# Editing a minibinder against a GreA/GreB family elongation factor

The target was a GreA/GreB family elongation factor from Novipirellula.

Target sequence: MPHRKPIITEHDQTELLQLIEDESVAVIADHRSVDTLKSRLRSAICLPDDRVPDTVIRLGCHVTLSDVTTGNIDMFTLVDPAQADIARGKLSVLSPLGTAILGRHLGQQVRVMIPSGCRTVTIEAIEYRCQQSATATGANTVASV

Starting binder sequence: QTFREYNEKISLEVYELTKKLVETGDEEKVLKELEELRKNPYYMPFEKGIYIGRKVREENPNLSKEEILEKFKKIFKKFAVHLI

A model of the two together, with the target as the first chain:
């Protein structure tokens, strides 16, 4: 099977490079997750936003993950650290799981190290709203509910 | 146990221990308790929690213990969602 490099949008690359240079990040994030993200950004294929397939996880994606061992399902939206809220399903891109899945493909199995050990997840679904933006239907012009 | 369930459990355990550092300022006592937890696979987040508690105290020497605890809670909440 060919080696599959992560794919990162130009927007995400710019944002994430600024994020990892921010000293306040060191307070809230594990340095290993930050180092993982740095490595991911160095090895990734960077493409214009409109050329990244919808089968690739980018910031703002709603993703469905299954734990390979337990079969448990988690659903998250991948977000900036400032918007993270696990109880509401908002997963920080700087968390162990967030850094592990960023730029990965639908159907891929991904290993992640969390405090309890290693877990392997399968990327079961990726959902975007930009493909079906409300602007295409005119729903924004009637935002009065 | 889902990731979401795990995060809730571990963040509470880490918060309760590291809050003691903020409340007492007794880092040696807290680190002694952490040593007992080393046999527990969750102990790694405790080191980061201790760092946060220390940093908040050091950066806010003129605040009351109650004010420091509130500032610690805000930062800890941001840290807790990064455990998974």
């Amino acid at each position: 099977m060919p080696h599959r490099k992560p794919i990162i949008t130009e927007h995400d690359q710019t944002e994430l490079l600024q994020l990892i240079e921010d000293e306040s990040v060191a307070v809230i994030a594990d340095h290993r997750s930050v180092d993982t993200l740095k490595s991911r950004l160095r090895s990734a294929i960077c493409l214009p936003d409109d050329r990244v397939p919808d089968t690739v996880i980018r910031l703002g994606c709603h993703v469905t993950l299954s734990d390979v061992t337990t079969g448990n399902i988690d659903m998250f939206t991948l977000v900036d650290p400032a918007q993270a809220d696990i109880a509401r399903g908002k997963l920080s891109v700087l968390s162990p799981l967030g850094t592990a899945i960023l730029g990965r493909h639908l159907g891929q199995q991904v290993r992640v190290m969390i405090p309890s050990g290693c877990r392997t997840v399968t990327i079961e679904a990726i959902e975007y709203r930009c493909q079906q933006s409300a602007t295409a239907t005119g729903a924004n012009t009637v935002a009065s509910v | 146990q889902t990731f979401r369930e795990y995060n809730e459990k571990i963040s509470l355990e880490v918060y309760e221990l590291t809050k003691k550092l903020v409340e007492t300022g007794d880092e040696e006592k807290v680190l002694k308790e952490l040593e007992e937890l080393r046999k527990n696979p969750y102990y790694m987040p405790f080191e980061k929690g201790i760092y946060i508690g220390r940093k908040v105290r050091e950066e806010n020497p003129n605040l009351s213990k109650e004010e420091i605890l509130e500032k610690f809670k805000k930062i800890f909440k941001k840290f807790a969602v990064h455990l998974i």

Every structure and effect described here came from computational prediction, not from measurement.

## Gly49Ala/His82Asn

Gly49Ala/His82Asn came out behind the starting design in the prediction. The binder's His82 had rested against target Ile28, Ala29, Pro81, Ser92 and Leu94 while hydrogen bonding to Ser92. Asparagine kept that bond and added one to the Ile28 backbone, but gave up the ring's packing. Binder position 49 made no lasting target contact as either residue, though an effect within the binder could not be excluded. The starting design remained the current lead.

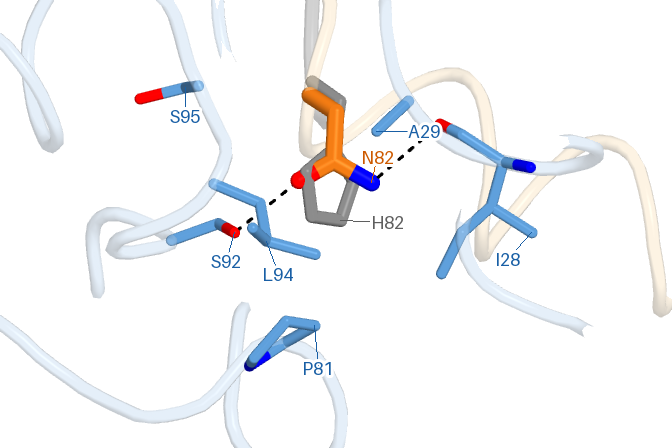
His82Asn, with the old side chain gray, the new one orange, and target residues including Ile28, Ser92 and Leu94 blue. Only one of the repeated predictions is pictured each time, with dashes for its possible hydrogen bonds; the text counts only contacts that most of the models share.

## Tyr6Glu/Val81Gln

Predicted affinity rose with Tyr6Glu/Val81Gln, which became the current lead. The binder's Tyr6 had lain along target Ile114, Pro115 and Ser116. Glutamate let go of Pro115 but kept the hydrogen bond to the Ser116 backbone, added one to its hydroxyl, and formed a salt bridge with target Arg119. Binder Gln81 still touched target Ala84 and exchanged valine's packing against Ile86 for a hydrogen bond to that residue's backbone. Both edits found polar partners, so either could have contributed.

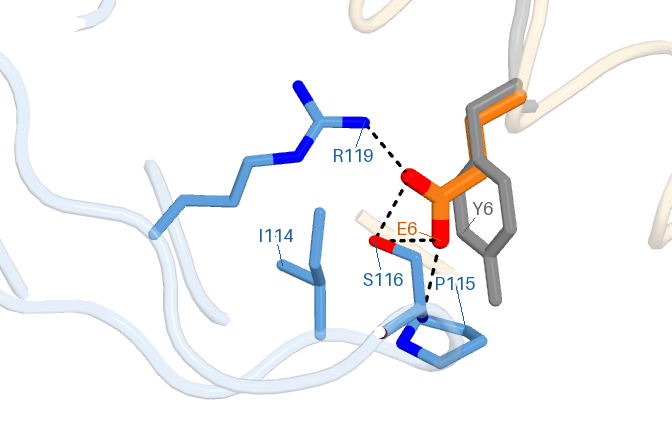
Tyr6Glu beside target Ile114, Pro115, Ser116 and Arg119.

## Ile75Leu/Ala80Ser

Ile75Leu/Ala80Ser left predicted binding about the same and was not kept. In the binder's fourth helix, Leu75 settled against target Val27, which isoleucine had only grazed, while position 80 just brushed target Ile86 before and after. Such conservative changes at the margin apparently mattered little.

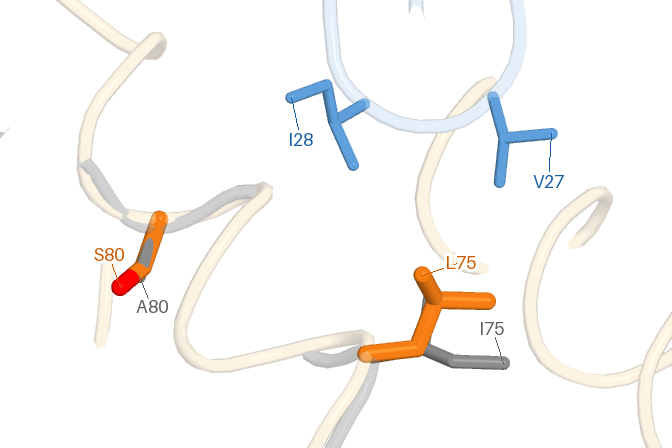
Ile75Leu/Ala80Ser with target Val27 and Ile28.

## Arg4Asn/Glu6Trp/His82Leu

Arg4Asn/Glu6Trp/His82Leu was computed to be unfavorable. The shorter Asn4 of the binder lost arginine's hydrogen bond to the target Met75 backbone and its contact with Phe76. Binder Trp6 lay against target Pro115 and Ser116 without glutamate's hydrogen bonds or salt bridge, and binder Leu82 reached target Ile28, Ala29 and Leu94 but could not bond to Ser92. All three edits removed polar interactions, probably at more cost than the new packing repaid.

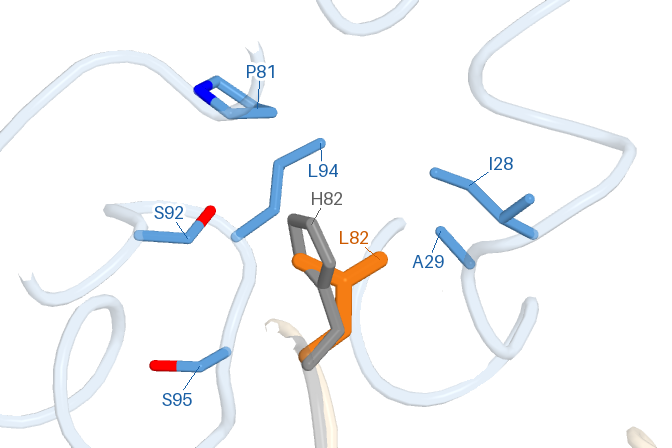
His82Leu among target Ile28, Ala29, Ser92 and Leu94.

## Tyr42Phe/His82Trp/Ile84Met

With Tyr42Phe/His82Trp/Ile84Met, predicted binding was much weaker. The binder's Trp82 spread as far as target Val25 but lost the Ser92 hydrogen bond. Binder Met84 kept its backbone bond to target Leu97 while its side chain moved from Ile86 to Ile114 and Pro115. Binder Phe42 also shifted, from target Ser116 toward Ile114, which binder Glu6 no longer touched. The design had ample hydrophobic contact, suggesting that placement mattered more than amount.

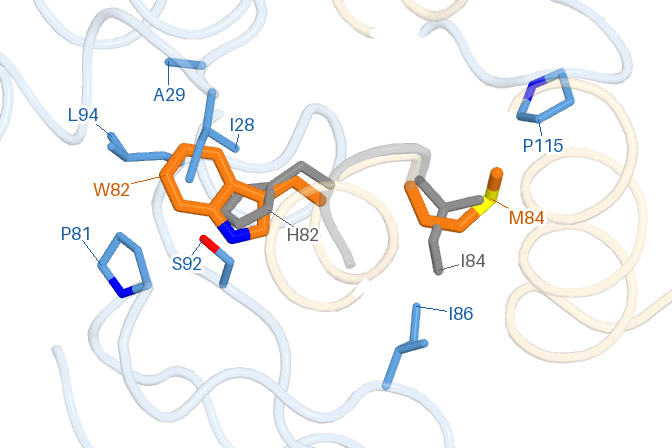
His82Trp/Ile84Met with target Ile28, Ile86, Ser92, Leu94 and Pro115.

## Glu6Tyr/Tyr42Trp/Leu83Gly

Predicted affinity fell sharply with Glu6Tyr/Tyr42Trp/Leu83Gly. Returning binder position 6 to tyrosine removed the salt bridge to target Arg119 and the bond to the Ser116 hydroxyl. Binder Trp42 moved from target Pro115 and Ser116 to Met113 and Ile114. The binder's Leu83 had hardly met the target, but glycine may have loosened the end of the chain, since nearby Gln81 lost its hold on target Ala84 and Ile86.

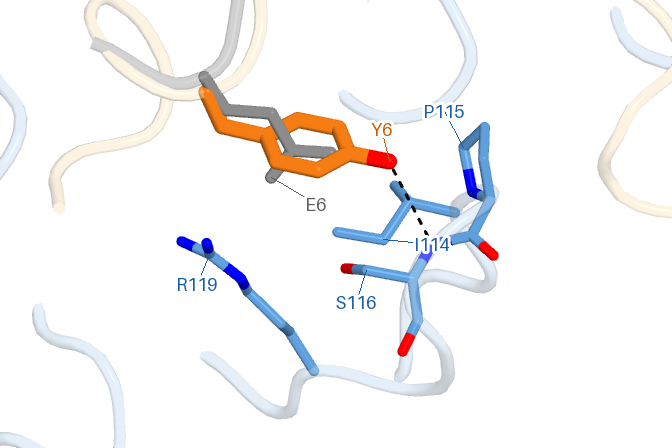
Glu6Tyr next to target Ile114, Pro115, Ser116 and Arg119.

## Phe3Glu/His82Trp/Leu83Ile

Phe3Glu/His82Trp/Leu83Ile came out far behind in the prediction, and the binder could not be placed reliably enough to read new contacts. In the current lead, Phe3 sat among target Asp74, Phe76, Leu97, Ile114, Arg119 and Val121. A carboxylate would plausibly be unwelcome in that largely hydrophobic site, although the design also removed the histidine bonded to target Ser92 and altered its neighbor.

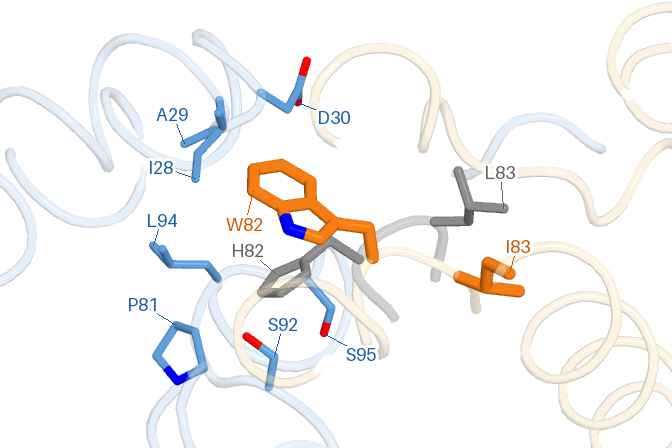
His82Trp/Leu83Ile with target Ile28, Ala29, Pro81, Ser92 and Leu94.

## Arg4Lys/Ile10Val/Pro41Asn

Arg4Lys/Ile10Val/Pro41Asn was predicted to boost binding, and all three edits entered the current lead. The binder's Lys4 retained the packing against target Phe76 and Ile86 but dropped the bond to the Met75 backbone. Binder Val10 touched target Pro115 as isoleucine had, and binder loop position 41 had no persistent target partner either way. The contacts did not explain the gain.

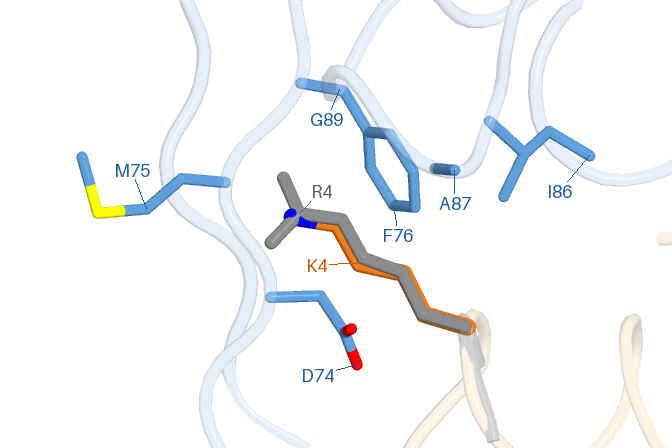
Arg4Lys near target Asp74, Met75, Phe76 and Ile86.

## Asn7His/Gln81Val/His82Asn

Asn7His/Gln81Val/His82Asn finished roughly level with the current lead in the prediction and was set aside. Binder position 7 stayed against target Ile86, while binder Val81 lost the bond to that residue's backbone and the contact with target Asp85. Binder Asn82 again bonded to target Ser92 and the Ile28 backbone, this time touching Leu94 too. Asparagine could therefore be tolerated here, at least in this combination.

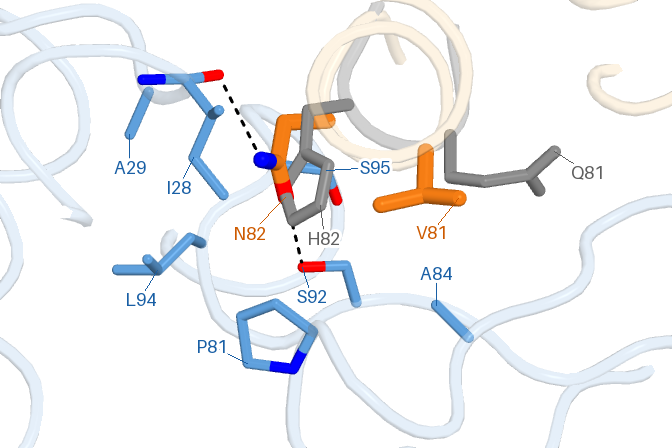
Gln81Val/His82Asn with target Ile28, Ala84, Ser92 and Leu94.

## Phe79Ser/Ala80Gly/Ile84Ala

Phe79Ser/Ala80Gly/Ile84Ala was computed to be strongly unfavorable, and the modelled complex was too uncertain to interpret. The binder's Phe79 had covered target Ile28, and its Ile84 had leaned on target Ile86. Trimming both presumably removed useful hydrophobic surface, while glycine at binder position 80 may have destabilized the fourth helix.

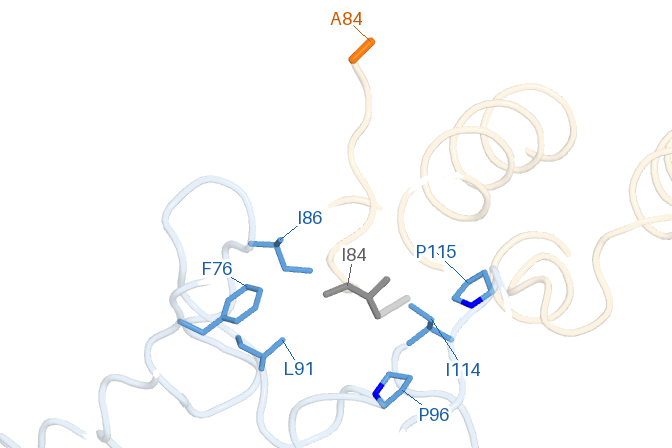
Ile84Ala, superimposed on the earlier design's pose, with target Phe76, Ile86, Leu91 and Ile114.

## Lys4Leu/Tyr42Phe/Ile75Glu

Predicted binding was weaker for Lys4Leu/Tyr42Phe/Ile75Glu. The binder's Leu4 held target Ile86 but lost Phe76, its Phe42 only skimmed target Pro115, and its Glu75 gave up faint contacts with target Val27 and Ile28. Binder Gln81 and His82 also parted from target Asp85 and Leu94, respectively. Several small losses may have added up.

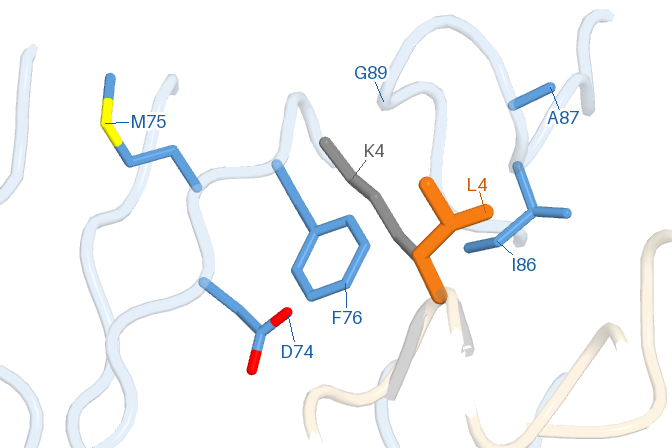
Lys4Leu alongside target Asp74, Met75, Phe76 and Ile86.

## Phe3Gln/Glu6Phe/Asn7Val

Phe3Gln/Glu6Phe/Asn7Val was predicted to diminish binding. The binder's Gln3 hydrogen bonded to target Asp74 and touched Ile86, abandoning the hydrophobic pocket that phenylalanine had filled. Binder Phe6 met target Pro115 and Ser116 without glutamate's polar bonds, while binder Val7 stayed on target Ile86. A new salt bridge from binder Glu47 to target Arg32 apparently could not compensate for the first helix's lost contacts.

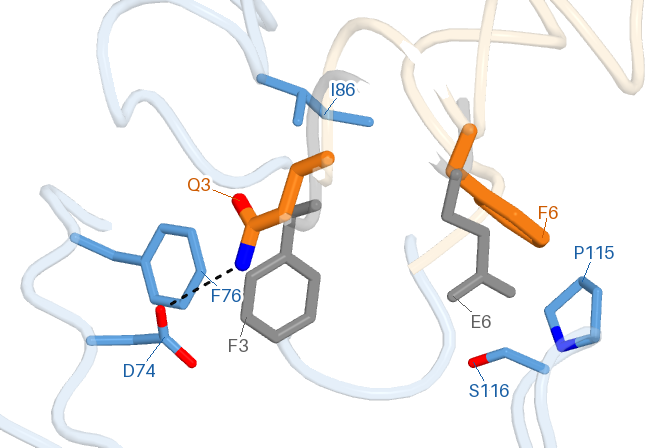
Phe3Gln/Glu6Phe, with the old binder superimposed on the new pose, near target Asp74, Phe76, Ile86, Pro115 and Ser116.

## Met44Arg/Pro45Ala/Lys48Arg

Met44Arg/Pro45Ala/Lys48Arg came out ahead in the prediction and became the current lead. Where the binder's Met44 had simply touched target Asp30, both new arginines in the third helix formed salt bridges with it. Binder Arg48 also bonded to the target Ile28 backbone, replacing lysine's bonds to the backbones of Ala26, Val27 and Ala29. The charge pairing plausibly outweighed two apparent costs: binder Arg44 lay near the likewise positive target Arg32, and binder Ala45 lost proline's contact with target Pro115.

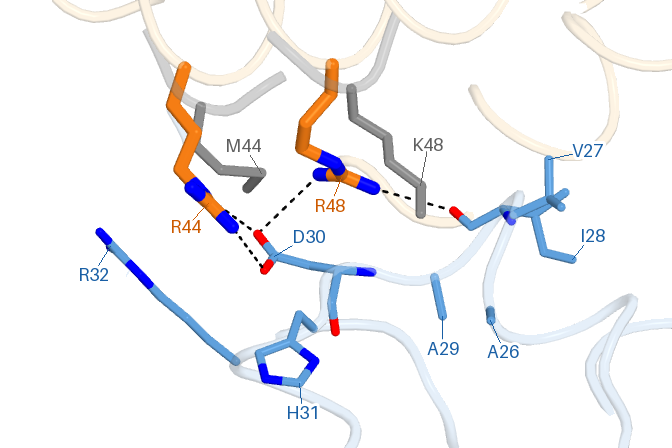
Met44Arg/Lys48Arg with the target stretch from Ala26 to Arg32, including Asp30.

## Ile52Met/Leu83Ala

For Ile52Met/Leu83Ala, predicted affinity fell steeply. The binder's Met52 made fuller contact with target Val27, and its position 83 remained at the fringe of target Pro96 and Pro115. Binder Arg48 lost its salt bridge to target Asp30, but contacts at the edited sites did not explain so large a drop. Leu83 may have supported the binder's own structure.

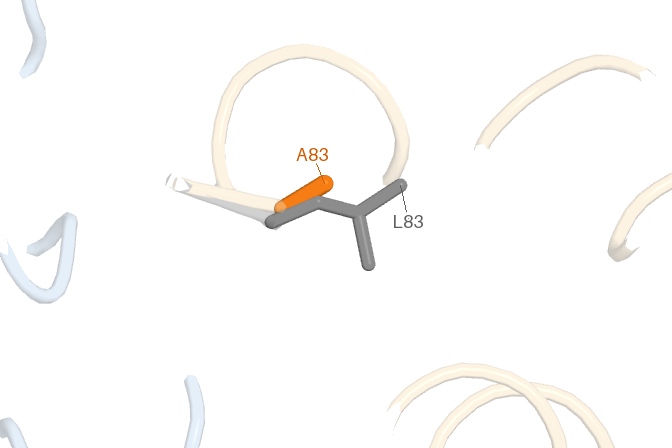
Leu83Ala, with no target residue near enough to be shown.

## Lys4Met/Glu6Tyr/Tyr42Trp

Lys4Met/Glu6Tyr/Tyr42Trp was predicted to diminish binding greatly. The binder's Met4 reproduced lysine's contacts, and its Trp42 stayed on target Pro115. Binder Tyr6 even kept both hydrogen bonds to target Ser116, leaving the Arg119 salt bridge as the visible loss. That pointed toward the charge at position 6, without excluding a cost from the other edits.

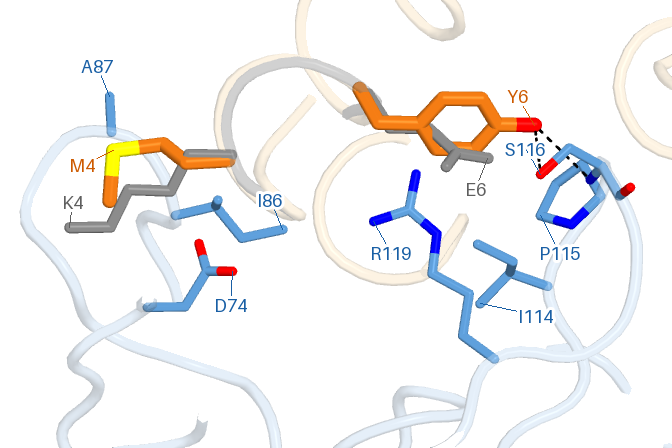
Lys4Met/Glu6Tyr with target Asp74, Ile86, Ser116 and Arg119.

## Phe3Leu/Glu6Pro/Asn41Phe

Predicted binding was far weaker with Phe3Leu/Glu6Pro/Asn41Phe, and no dependable arrangement of the complex emerged. Leucine offered less bulk for the pocket around target Phe76 and Leu97. Proline removed the partner of target Arg119 and probably disturbed the binder's first helix. Binder Asn41 had only grazed target Pro115 and Ser116, and the part played by its replacement was unclear.

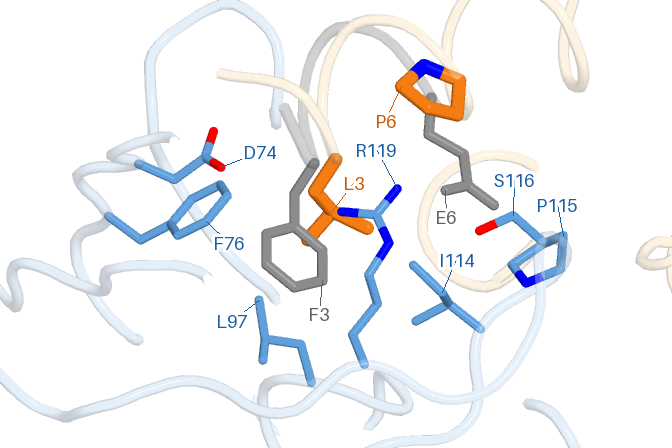
Phe3Leu/Glu6Pro, overlaid on the earlier design's pose, with target Phe76, Leu97, Ser116 and Arg119.

## Phe3Ala/Ala80Leu

Phe3Ala/Ala80Leu was computed to be highly unfavorable. The binder's Ala3 preserved the backbone hydrogen bond to target Asp74 but lost all of the ring's packing, while its Leu80 still scarcely reached target Ile86. Both salt bridges to target Asp30 also disappeared. The emptied pocket seemed the likeliest cause, although the edits were not tested separately.

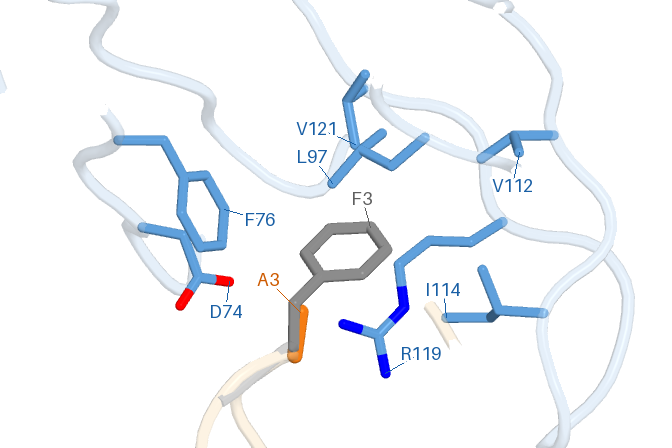
Phe3Ala amid target Asp74, Phe76, Leu97, Val112, Ile114, Arg119 and Val121.

## Asn41Pro/Arg44Tyr/Glu58Lys

Asn41Pro/Arg44Tyr/Glu58Lys made no appreciable difference to predicted affinity, so the current lead stood. The binder's Tyr44 hydrogen bonded to target Asp30 and lay against both it and Arg32. Neither Asp30 salt bridge survived, but relief of the repulsion with Arg32 may have balanced that. Binder position 41 stayed peripheral, and position 58 had no stable target contact.

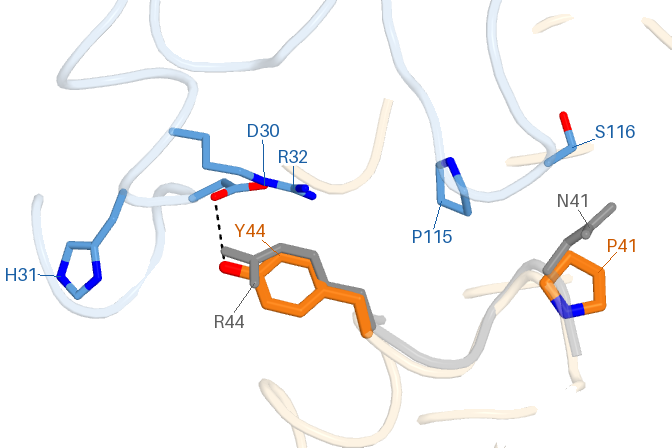
Asn41Pro/Arg44Tyr with target Asp30, His31, Arg32, Pro115 and Ser116.

## Arg48Phe/Leu83Met/Ile84Val

Arg48Phe/Leu83Met/Ile84Val came out behind in the prediction. The binder's Phe48 covered target Val27 through Asp30 but supplied neither a hydrogen bond nor a salt bridge, and binder Arg44 lost its bridge as well. Binder Val84 kept the backbone bond to target Leu97 but no longer reached Ile86, while binder Met83 remained marginal. Lost polar bonds and reduced packing at the terminus could both have contributed.

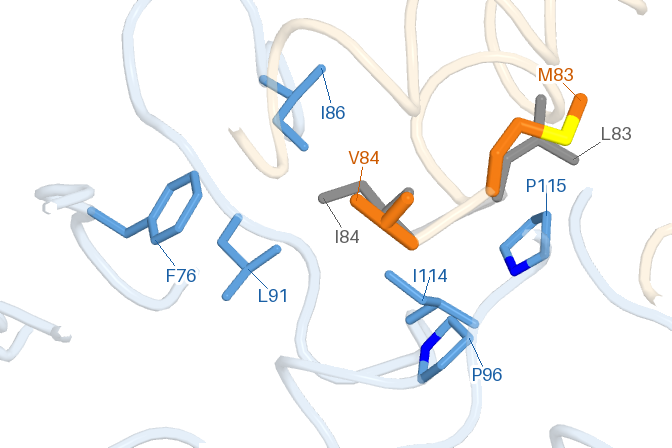
Leu83Met/Ile84Val near target Ile86, Pro96, Ile114 and Pro115.

## The resulting design and what the target wants

The best design carried Arg4Lys/Tyr6Glu/Ile10Val/Pro41Asn/Met44Arg/Pro45Ala/Lys48Arg/Val81Gln. Its predicted binding was far stronger than the starting design's, and its interface was modelled with confidence.

Final binder sequence: QTFKEENEKVSLEVYELTKKLVETGDEEKVLKELEELRKNNYYRAFERGIYIGRKVREENPNLSKEEILEKFKKIFKKFAQHLI

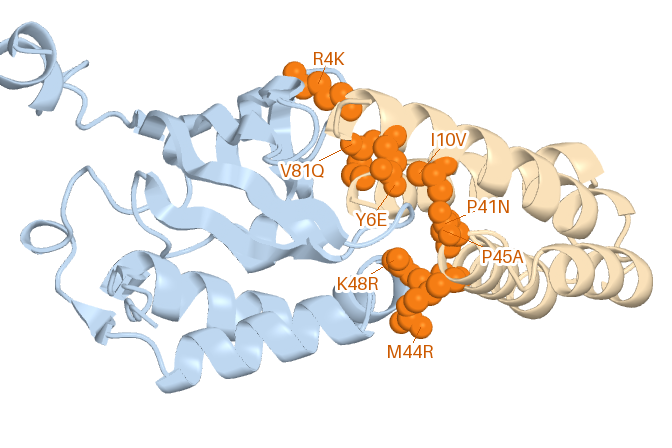
The whole final complex, with the target pale blue, the binder pale orange, and side chains changed from the start as orange spheres.

Because edits always came in groups, preferences at single positions are inferences. In the binder's first helix, the predictions favored Phe3 in the hydrophobic pocket formed by target Phe76, Leu97, Val112, Ile114 and Val121, and Glu6 paired with target Ser116 and Arg119. Every design that replaced either fell behind. In the third helix, they favored polar partners for target Asp30: arginine at binder position 48, and arginine or perhaps tyrosine at 44.

Near the binder's C terminus, the predictions favored a residue at 82 able to hydrogen bond to target Ser92, with histidine also fitting against Ile28 and Leu94. They supported keeping the binder's hydrophobic Phe79, Leu83 and Ile84, the last joined backbone to backbone with target Leu97, while glutamine at binder position 81 seemed less essential.

The changes to avoid in the binder, on these predictions, were shrinking Phe3 or making it polar, trimming the C-terminal hydrophobic residues, exchanging Tyr42 for another aromatic, and trading the polar bonds at positions 6, 48 and 82 for hydrophobic bulk.